A tryptophan on one of the target's helices stood at the centre of this site, with an arginine and glutamates nearby and loops on either side. The target was a GNAT superfamily N-acetyltransferase from Nocardioides, possibly a single domain of it, and the binder was an antibody Fv. All structures and verdicts on binding here came from computation, not from experiment.

Target sequence: MDAMVVRNLRPGDEQAVAALVASCSEECLRDRFFGVVADPVARLAAQVREAVWEGCATAAFGYGDVMVALAVGLPDRSGTTWDLGLLVCDEWQGVGVGTLLLHRLVSEAESAGALPVALVEAANARARRLARRLHRSRRGCSLRVEIA

Starting Fv: VH: QVQLQQSDAELVKPGASVKISCKASGYTSDLSYIHWAKQKPEQGLEWIGYINTHLGITKYNEKFKGKATLTADKSSSTAYMQLNSLTSEDSAVYFCKRFKRTHWGQGTTLTVSS VL: DIQMTQSPASLSVSVGETVTITCRASENTDFRLAWYQQKQGKSPQLLVYAASWLADGVPSRFSGSGSGTQYSLKINSLQSEDFGSYYCQHAYKYPITFGGGTRLEIK

Folding the sequences together gives this model.
Amino acid sequence: MDAMVVRNLRPGDEQAVAALVASCSEECLRDRFFGVVADPVARLAAQVREAVWEGCATAAFGYGDVMVALAVGLPDRSGTTWDLGLLVCDEWQGVGVGTLLLHRLVSEAESAGALPVALVEAANARARRLARRLHRSRRGCSLRVEIA
Amino acid sequence: QVQLQQSDAELVKPGASVKISCKASGYTSDLSYIHWAKQKPEQGLEWIGYINTHLGITKYNEKFKGKATLTADKSSSTAYMQLNSLTSEDSAVYFCKRFKRTHWGQGTTLTVSS
Amino acid sequence: DIQMTQSPASLSVSVGETVTITCRASENTDFRLAWYQQKQGKSPQLLVYAASWLADGVPSRFSGSGSGTQYSLKINSLQSEDFGSYYCQHAYKYPITFGGGTRLEIK
């Protein structure tokens, strides 16, 4: 955990994103995309490409520079809100990496003058606990959580 | 695709004001951040500022505070830039654009002449 | 304010040659850099965004590279339609600033 590197994504990180998706269980991917998608690598890559330029994409890398978690913030069409998404590979869930990435993403959205918004399924207790931890650890946190 | 259509070229006298329009066609909800830039002949581009048409929030390059005023009309999907107290230094082509996107308006040529 | 220094200011080259235009930022722009092409009398058109990604429809003879404060636009095997002016622009923080431009003339 303490050897983890966190940075924003850039052109050239496409293989790391693909590897992260490949390392995730089907359940992890269903939680991220609110269901089964035909090509999760392509879909996440498209979101990352948009976020790198229009919003923010940030990731955590473990040993051997392997991406273990990825968070993206995408502005809506009006630019007033950022839709946040988080993918944490199964082995790294529950150890604080998700909270760390969301903290960075919320800060970036606030700096851009946007409201960060996360849509979470009611059944996803892990995501709901993560949002509560972020609100406790961040004074005046503007993250809005919407339950699907 | 969103297209940005700007108002026609203007010929005005020093000391006057002018209001340049930038109308979006396509999805009107995409007209949120409209940026404006100035380009004098054979010179580079200068960023003037933006307006968030949803929130009415503006930000200006300090160089253009007092010179430019940005407004918008959400119902007509139109952003406006008013330029005041015109001098020959204001003669330029003015562009509207969506920031970080490919779509620029066609430009509005402003000529300030006595 | 981030100052964008672009070089060269002008360049005269023949069709088929390779051209490199550079853009130096006074501080880190973290890959939030775009390149535009502007033909005489037209609005600028996006060529490259995020330092190295090509905009839709841009020929592969164009490429962008760089990081931090140093960025480049490269045009391989120059075509006659490539003449015009080129500008870099950062998208890192306000105010947005542009490089001074490079006029590319075909010999």

Binder residues are marked HC (heavy chain) or LC (light chain) and numbered sequentially along each chain, not by an antibody scheme. Unmarked residues belong to the target.

In the starting model, that tryptophan, W53, lay among LC A34, LC Y49, LC A91 and HC K100. The light chain also covered R10 and P11, while the heavy chain met the loop from R77 to T80.

## Mutant 1: HC R101E + LC Y49L

HC R101, in CDR-H3, formed a salt bridge with E54. The framework residue LC Y49 hydrogen-bonded to R49 and rested against W53.

Predicted binding was far weaker than for the starting design, and the mutant could not be placed reliably. Glutamate might have repelled E54, and leucine lacked the tyrosine's ring and hydroxyl, but the two effects could not be separated.

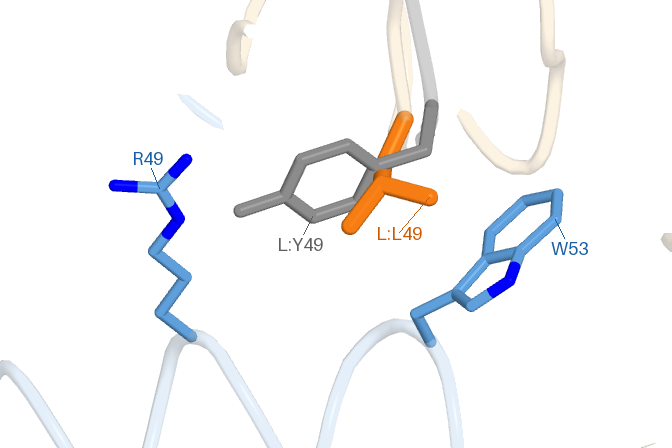
LC Y49L near R49 and W53, with the old side chain gray, the new one orange and target residues blue. The close-ups each come from a single predicted structure, whose polar contacts are dashed; the text goes by what most predictions agree on, which may be fewer bonds.

## Mutant 2: HC L55I + LC F31I

HC L55 leaned on T80, and LC F31, in CDR-L1, lay against R10 and P11.

This pair also ranked far lower, with no trustworthy pose. Both substitutions kept hydrophobic character, so shape was the likelier problem: isoleucine branches near the backbone and offers arginine and proline no flat face.

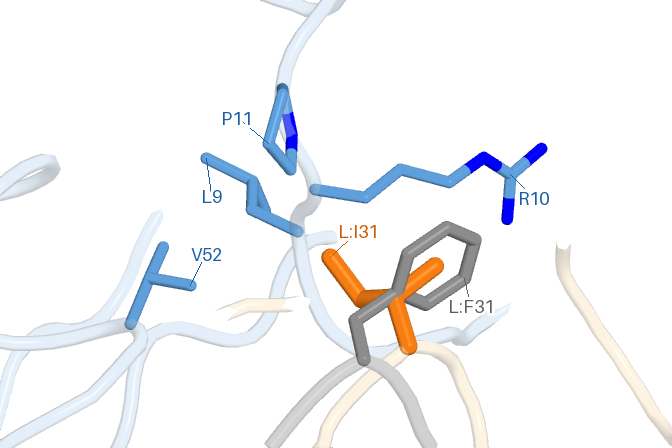
LC F31I with L9, R10, P11 and V52.

## Mutant 3: LC Y49V + LC A91I

Both original side chains touched W53, and LC Y49 also bonded to R49.

Predicted affinity was much lower, and the binding mode was uncertain. Valine may have left a gap beside the indole, or isoleucine may have crowded a space suited to alanine.

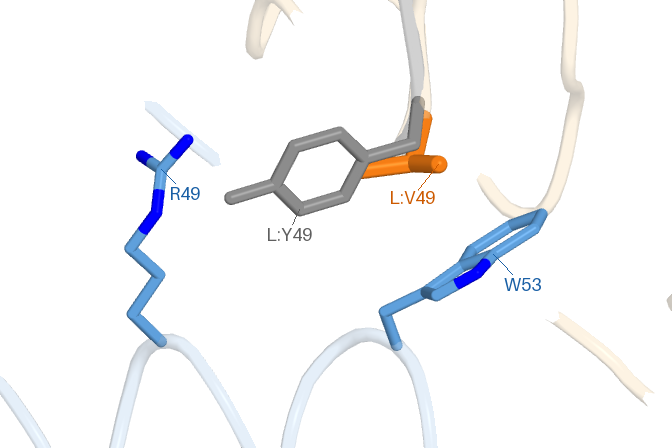
LC Y49V beside R49 and W53.

## Mutant 4: HC S29W + HC H54S

HC S29 had no persistent target contact, and HC H54 only grazed S78 and T80.

The substitutions were predicted to impair binding severely, leaving no dependable model of the complex. Such marginal contacts did not explain so large a loss, and the starting design remained the running best.

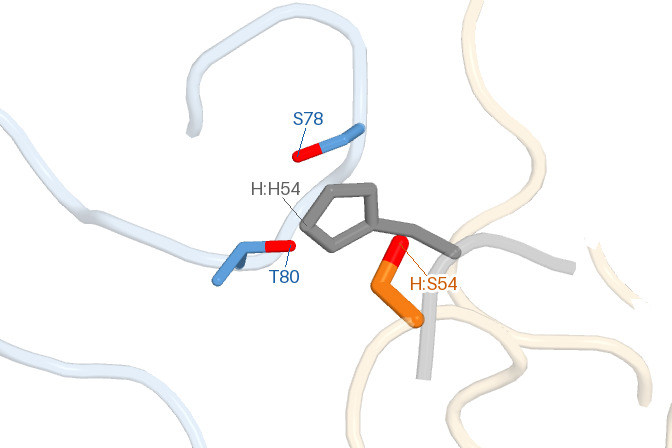
HC H54S near S78 and T80.

## Mutant 5: HC Y33K + LC T29I

HC Y33, in CDR-H1, sat against G79, whereas LC T29 made no steady contact.

The mutant ranked higher and became the running best. HC K33 hydrogen-bonded to the backbone of A112, and its own backbone paired with that of S78. LC I29 stayed off the target. Elsewhere, HC F99 settled against P75 and G79, HC K100 gained a salt bridge with E50, and LC R32 lost its bond to the G55 backbone. A slender, flexible lysine may have let the heavy chain seat more closely, though neither substitution was tested alone.

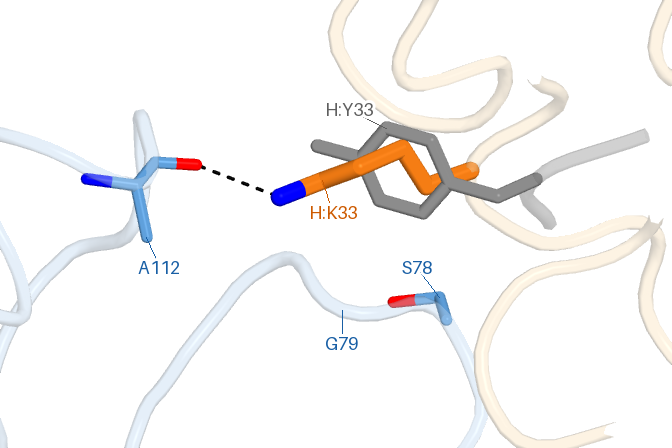
HC Y33K with S78, G79 and A112.

## Mutant 6: HC S29T + LC A50G

HC S29 was away from the interface, while LC A50, in CDR-L2, touched P11.

Predicted binding was much weaker than for the running best, and no convincing pose emerged. Glycine would have removed the methyl group against the proline and perhaps loosened the loop, although the heavy-chain substitution could also have contributed.

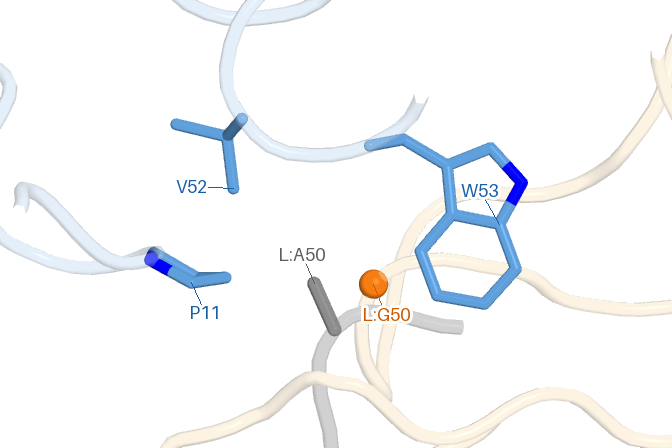
LC A50G with P11, V52 and W53.

## Mutant 7: HC S32G + LC F31Y + LC S52A

In the running best, HC S32 contacted S78, LC F31 lay against R10, and LC S52 brushed P11.

Together these were predicted to improve binding, and all were carried forward. LC Y31 kept a ring against R10, LC A52 made firmer contact with P11, and HC G32 only skimmed R77 and S78. Alanine plausibly suited the nonpolar proline ring better than serine had, but the gain belonged to the set.

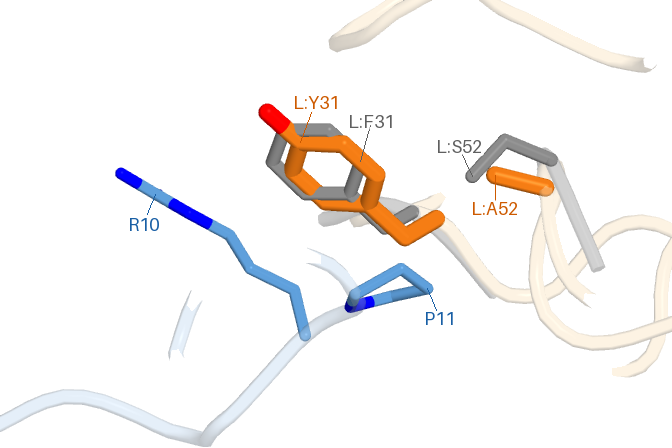
LC F31Y + LC S52A beside R10 and P11.

## Mutant 8: HC Y50R + LC L54E

Both positions were peripheral, with HC Y50 just reaching A112 and LC L54 just reaching R49.

The mutant ranked lower and was set aside. Neither new side chain engaged the target, so the glutamate found no salt bridge with R49, and HC L55 lost its contact with T80. The added charges seemed to gain nothing while disturbing nearby packing.

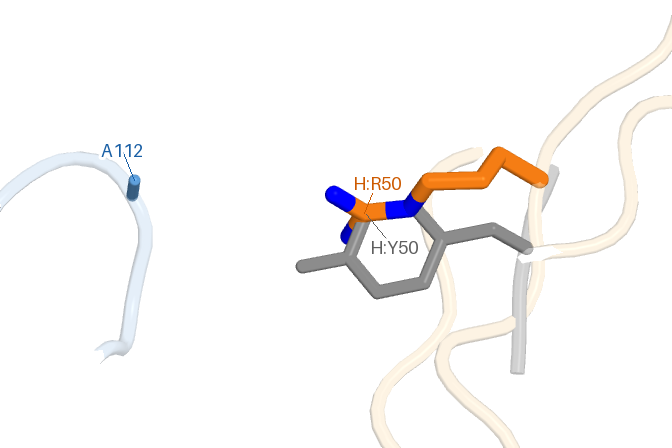
HC Y50R near A112.

## Mutant 9: LC Y31Q + LC Y49E

LC Y31 rested on R10, and LC Y49 linked R49 with W53.

Predicted affinity fell sharply, and the placement of the Fv was unreliable. Glutamate might in principle have paired with R49, but it would also have brought a negative charge near E54. Losing the aromatic surfaces probably outweighed any polar gain.

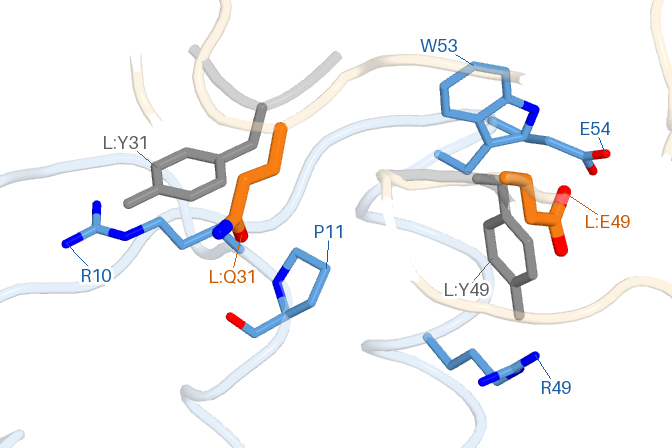
LC Y49E + LC Y31Q with R10, P11, R49, W53 and E54.

## Mutant 10: HC N52E + LC Y49L

HC N52 lightly touched S78, G79 and T80, while LC Y49 still held R49 and W53.

This combination ranked far lower, again without a credible pose. Leucine, valine and glutamate at LC 49 had all accompanied large losses, which suggested that the tyrosine mattered, although each came with a second substitution.

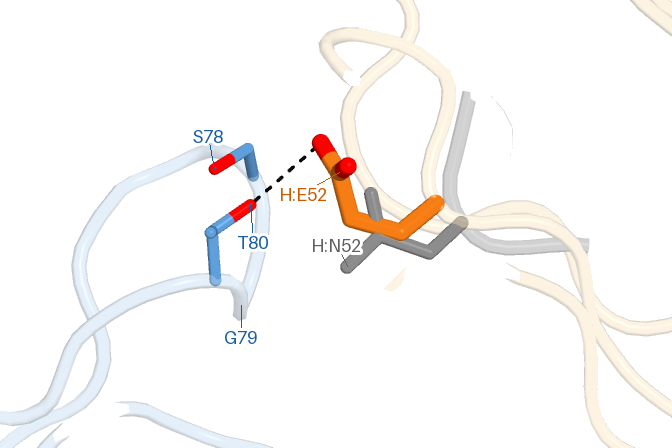
HC N52E beside S78, G79 and T80.

## Mutant 11: LC Y31R + LC W53Y

LC Y31 lay against R10. The binder's own tryptophan, LC W53, covered P11, R49 and V52 and hydrogen-bonded to E14.

Predicted binding was far weaker. LC R31 touched P11 and bonded to its backbone, but brought positive charge close to R10. LC Y53 retained E14 and R49 while giving up P11 and V52.

LC D30 gained contact with R10, and LC R32 traded the backbone of W53 for that of L9. LC Y49 lost its bond to R49, and HC L55 left T80. Charge repulsion and a smaller ring could both have shifted the interface.

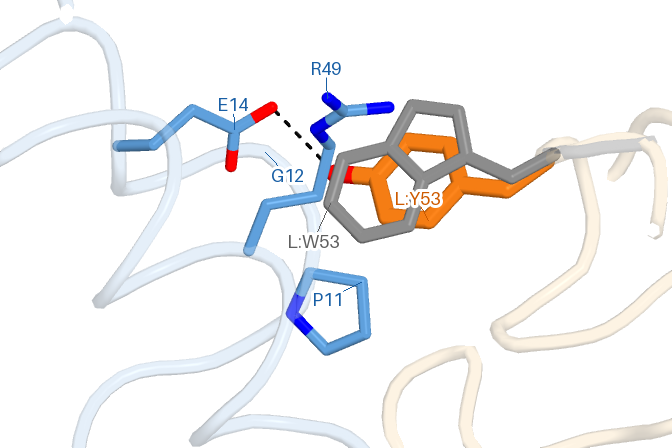
LC W53Y with P11, G12, E14 and R49, the old binder laid onto the new pose.

## Mutant 12: HC G32A + LC Y31R

HC G32 made only glancing contact with R77 and S78, and LC Y31 lay alongside R10.

The pair was predicted to impair binding greatly, and its pose was unresolved. Arginine facing R10 was again the likelier cause, since HC 32 had earlier accommodated serine, though a cost from alanine could not be excluded.

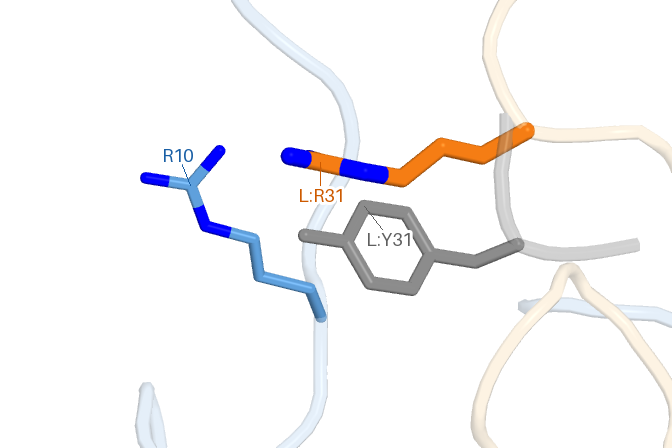
LC Y31R next to R10.

## Mutant 13: HC T53P + HC R101N

HC T53, in CDR-H2, had no stable target contact. HC R101 by now lay against W53 and made a backbone hydrogen bond with E54, in place of its original salt bridge.

Predicted affinity was higher, making this the running best. Neither new residue held a steady contact, but HC I57 reached G113, HC F99 reached S78, and HC R98 bonded to the R77 backbone. The benefit therefore looked indirect, perhaps through proline stiffening CDR-H2 or asparagine letting CDR-H3 resettle. Arginine at HC 101 was evidently dispensable in this background.

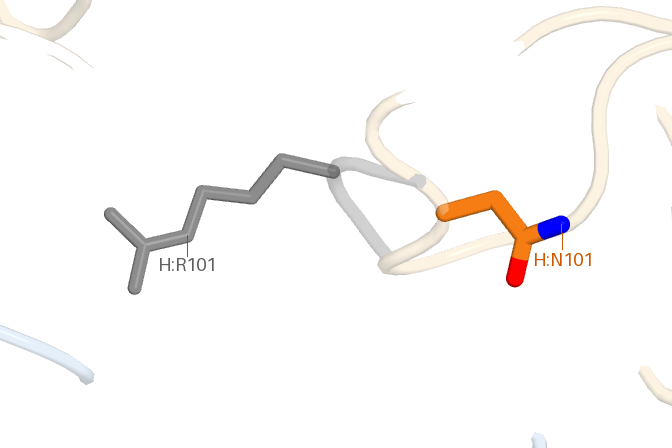
HC R101N, with the old binder laid onto the new pose and no target residue close enough to be drawn.

## Mutant 14: LC Y31I + LC L54Y

LC Y31 still rested on R10, and LC L54 was at the fringe of R49.

The mutant ranked far lower and gave no reliable pose. As in mutant 2, isoleucine may have been a poor stand-in for a ring at LC 31, though the added tyrosine might have shared the blame.

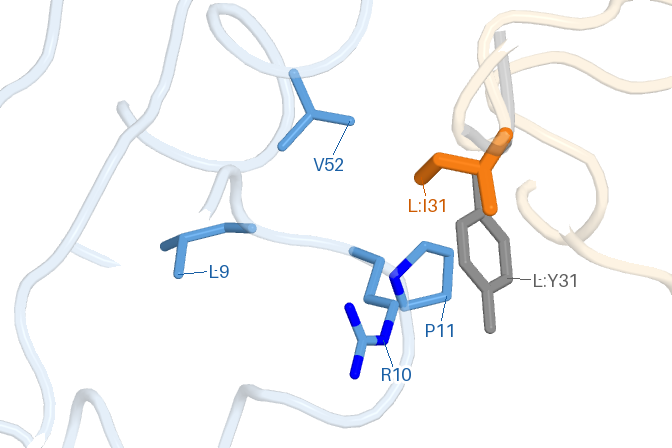
LC Y31I with L9, R10, P11 and V52.

## What the predictions favored

Mutant 13 was the best overall, ranking far higher than the start with a confidently modelled interface. It carried HC S32G + HC Y33K + HC T53P + HC R101N + LC T29I + LC F31Y + LC S52A.

Final Fv: VH: QVQLQQSDAELVKPGASVKISCKASGYTSDLGKIHWAKQKPEQGLEWIGYINPHLGITKYNEKFKGKATLTADKSSSTAYMQLNSLTSEDSAVYFCKRFKNTHWGQGTTLTVSS VL: DIQMTQSPASLSVSVGETVTITCRASENIDYRLAWYQQKQGKSPQLLVYAAAWLADGVPSRFSGSGSGTQYSLKINSLQSEDFGSYYCQHAYKYPITFGGGTRLEIK

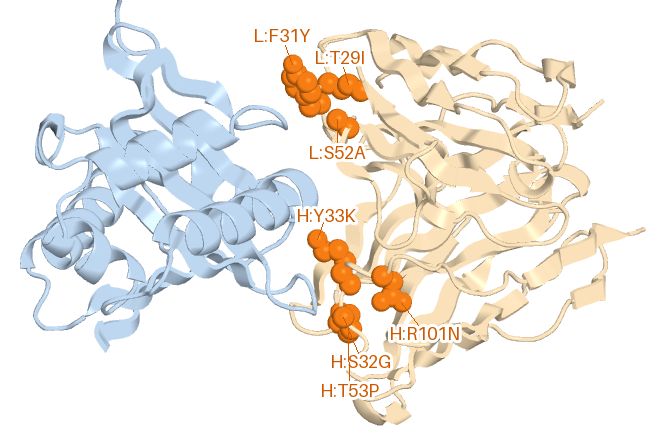
The whole final complex, with the target pale blue, the binder pale orange and side chains that differ from the start as orange spheres.

Around W53, the predictions favored tyrosine at LC 49, bonding to R49, and small alanines at LC 34 and LC 91, with LC R32 bonding to the V52 and W53 backbone. R10 was best met by an aromatic ring at LC 31. P11 suited alanines at LC 50 and LC 52 and the broad indole of LC W53.

On the heavy chain, the favored model paired HC K100 with E50 and HC K33 with the backbone of S78 and A112. HC F99 covered P75, S78 and G79, HC Y27 and HC R98 held R77, and HC N52, HC H54 and HC L55 surrounded T80.

Because substitutions always came in groups, the cautions remained inferences. The predictions argued against losing the ring at LC 31 or LC 49, facing R10 with another arginine, shrinking LC A50 or LC W53, enlarging LC A91, and adding peripheral charges that found no partner.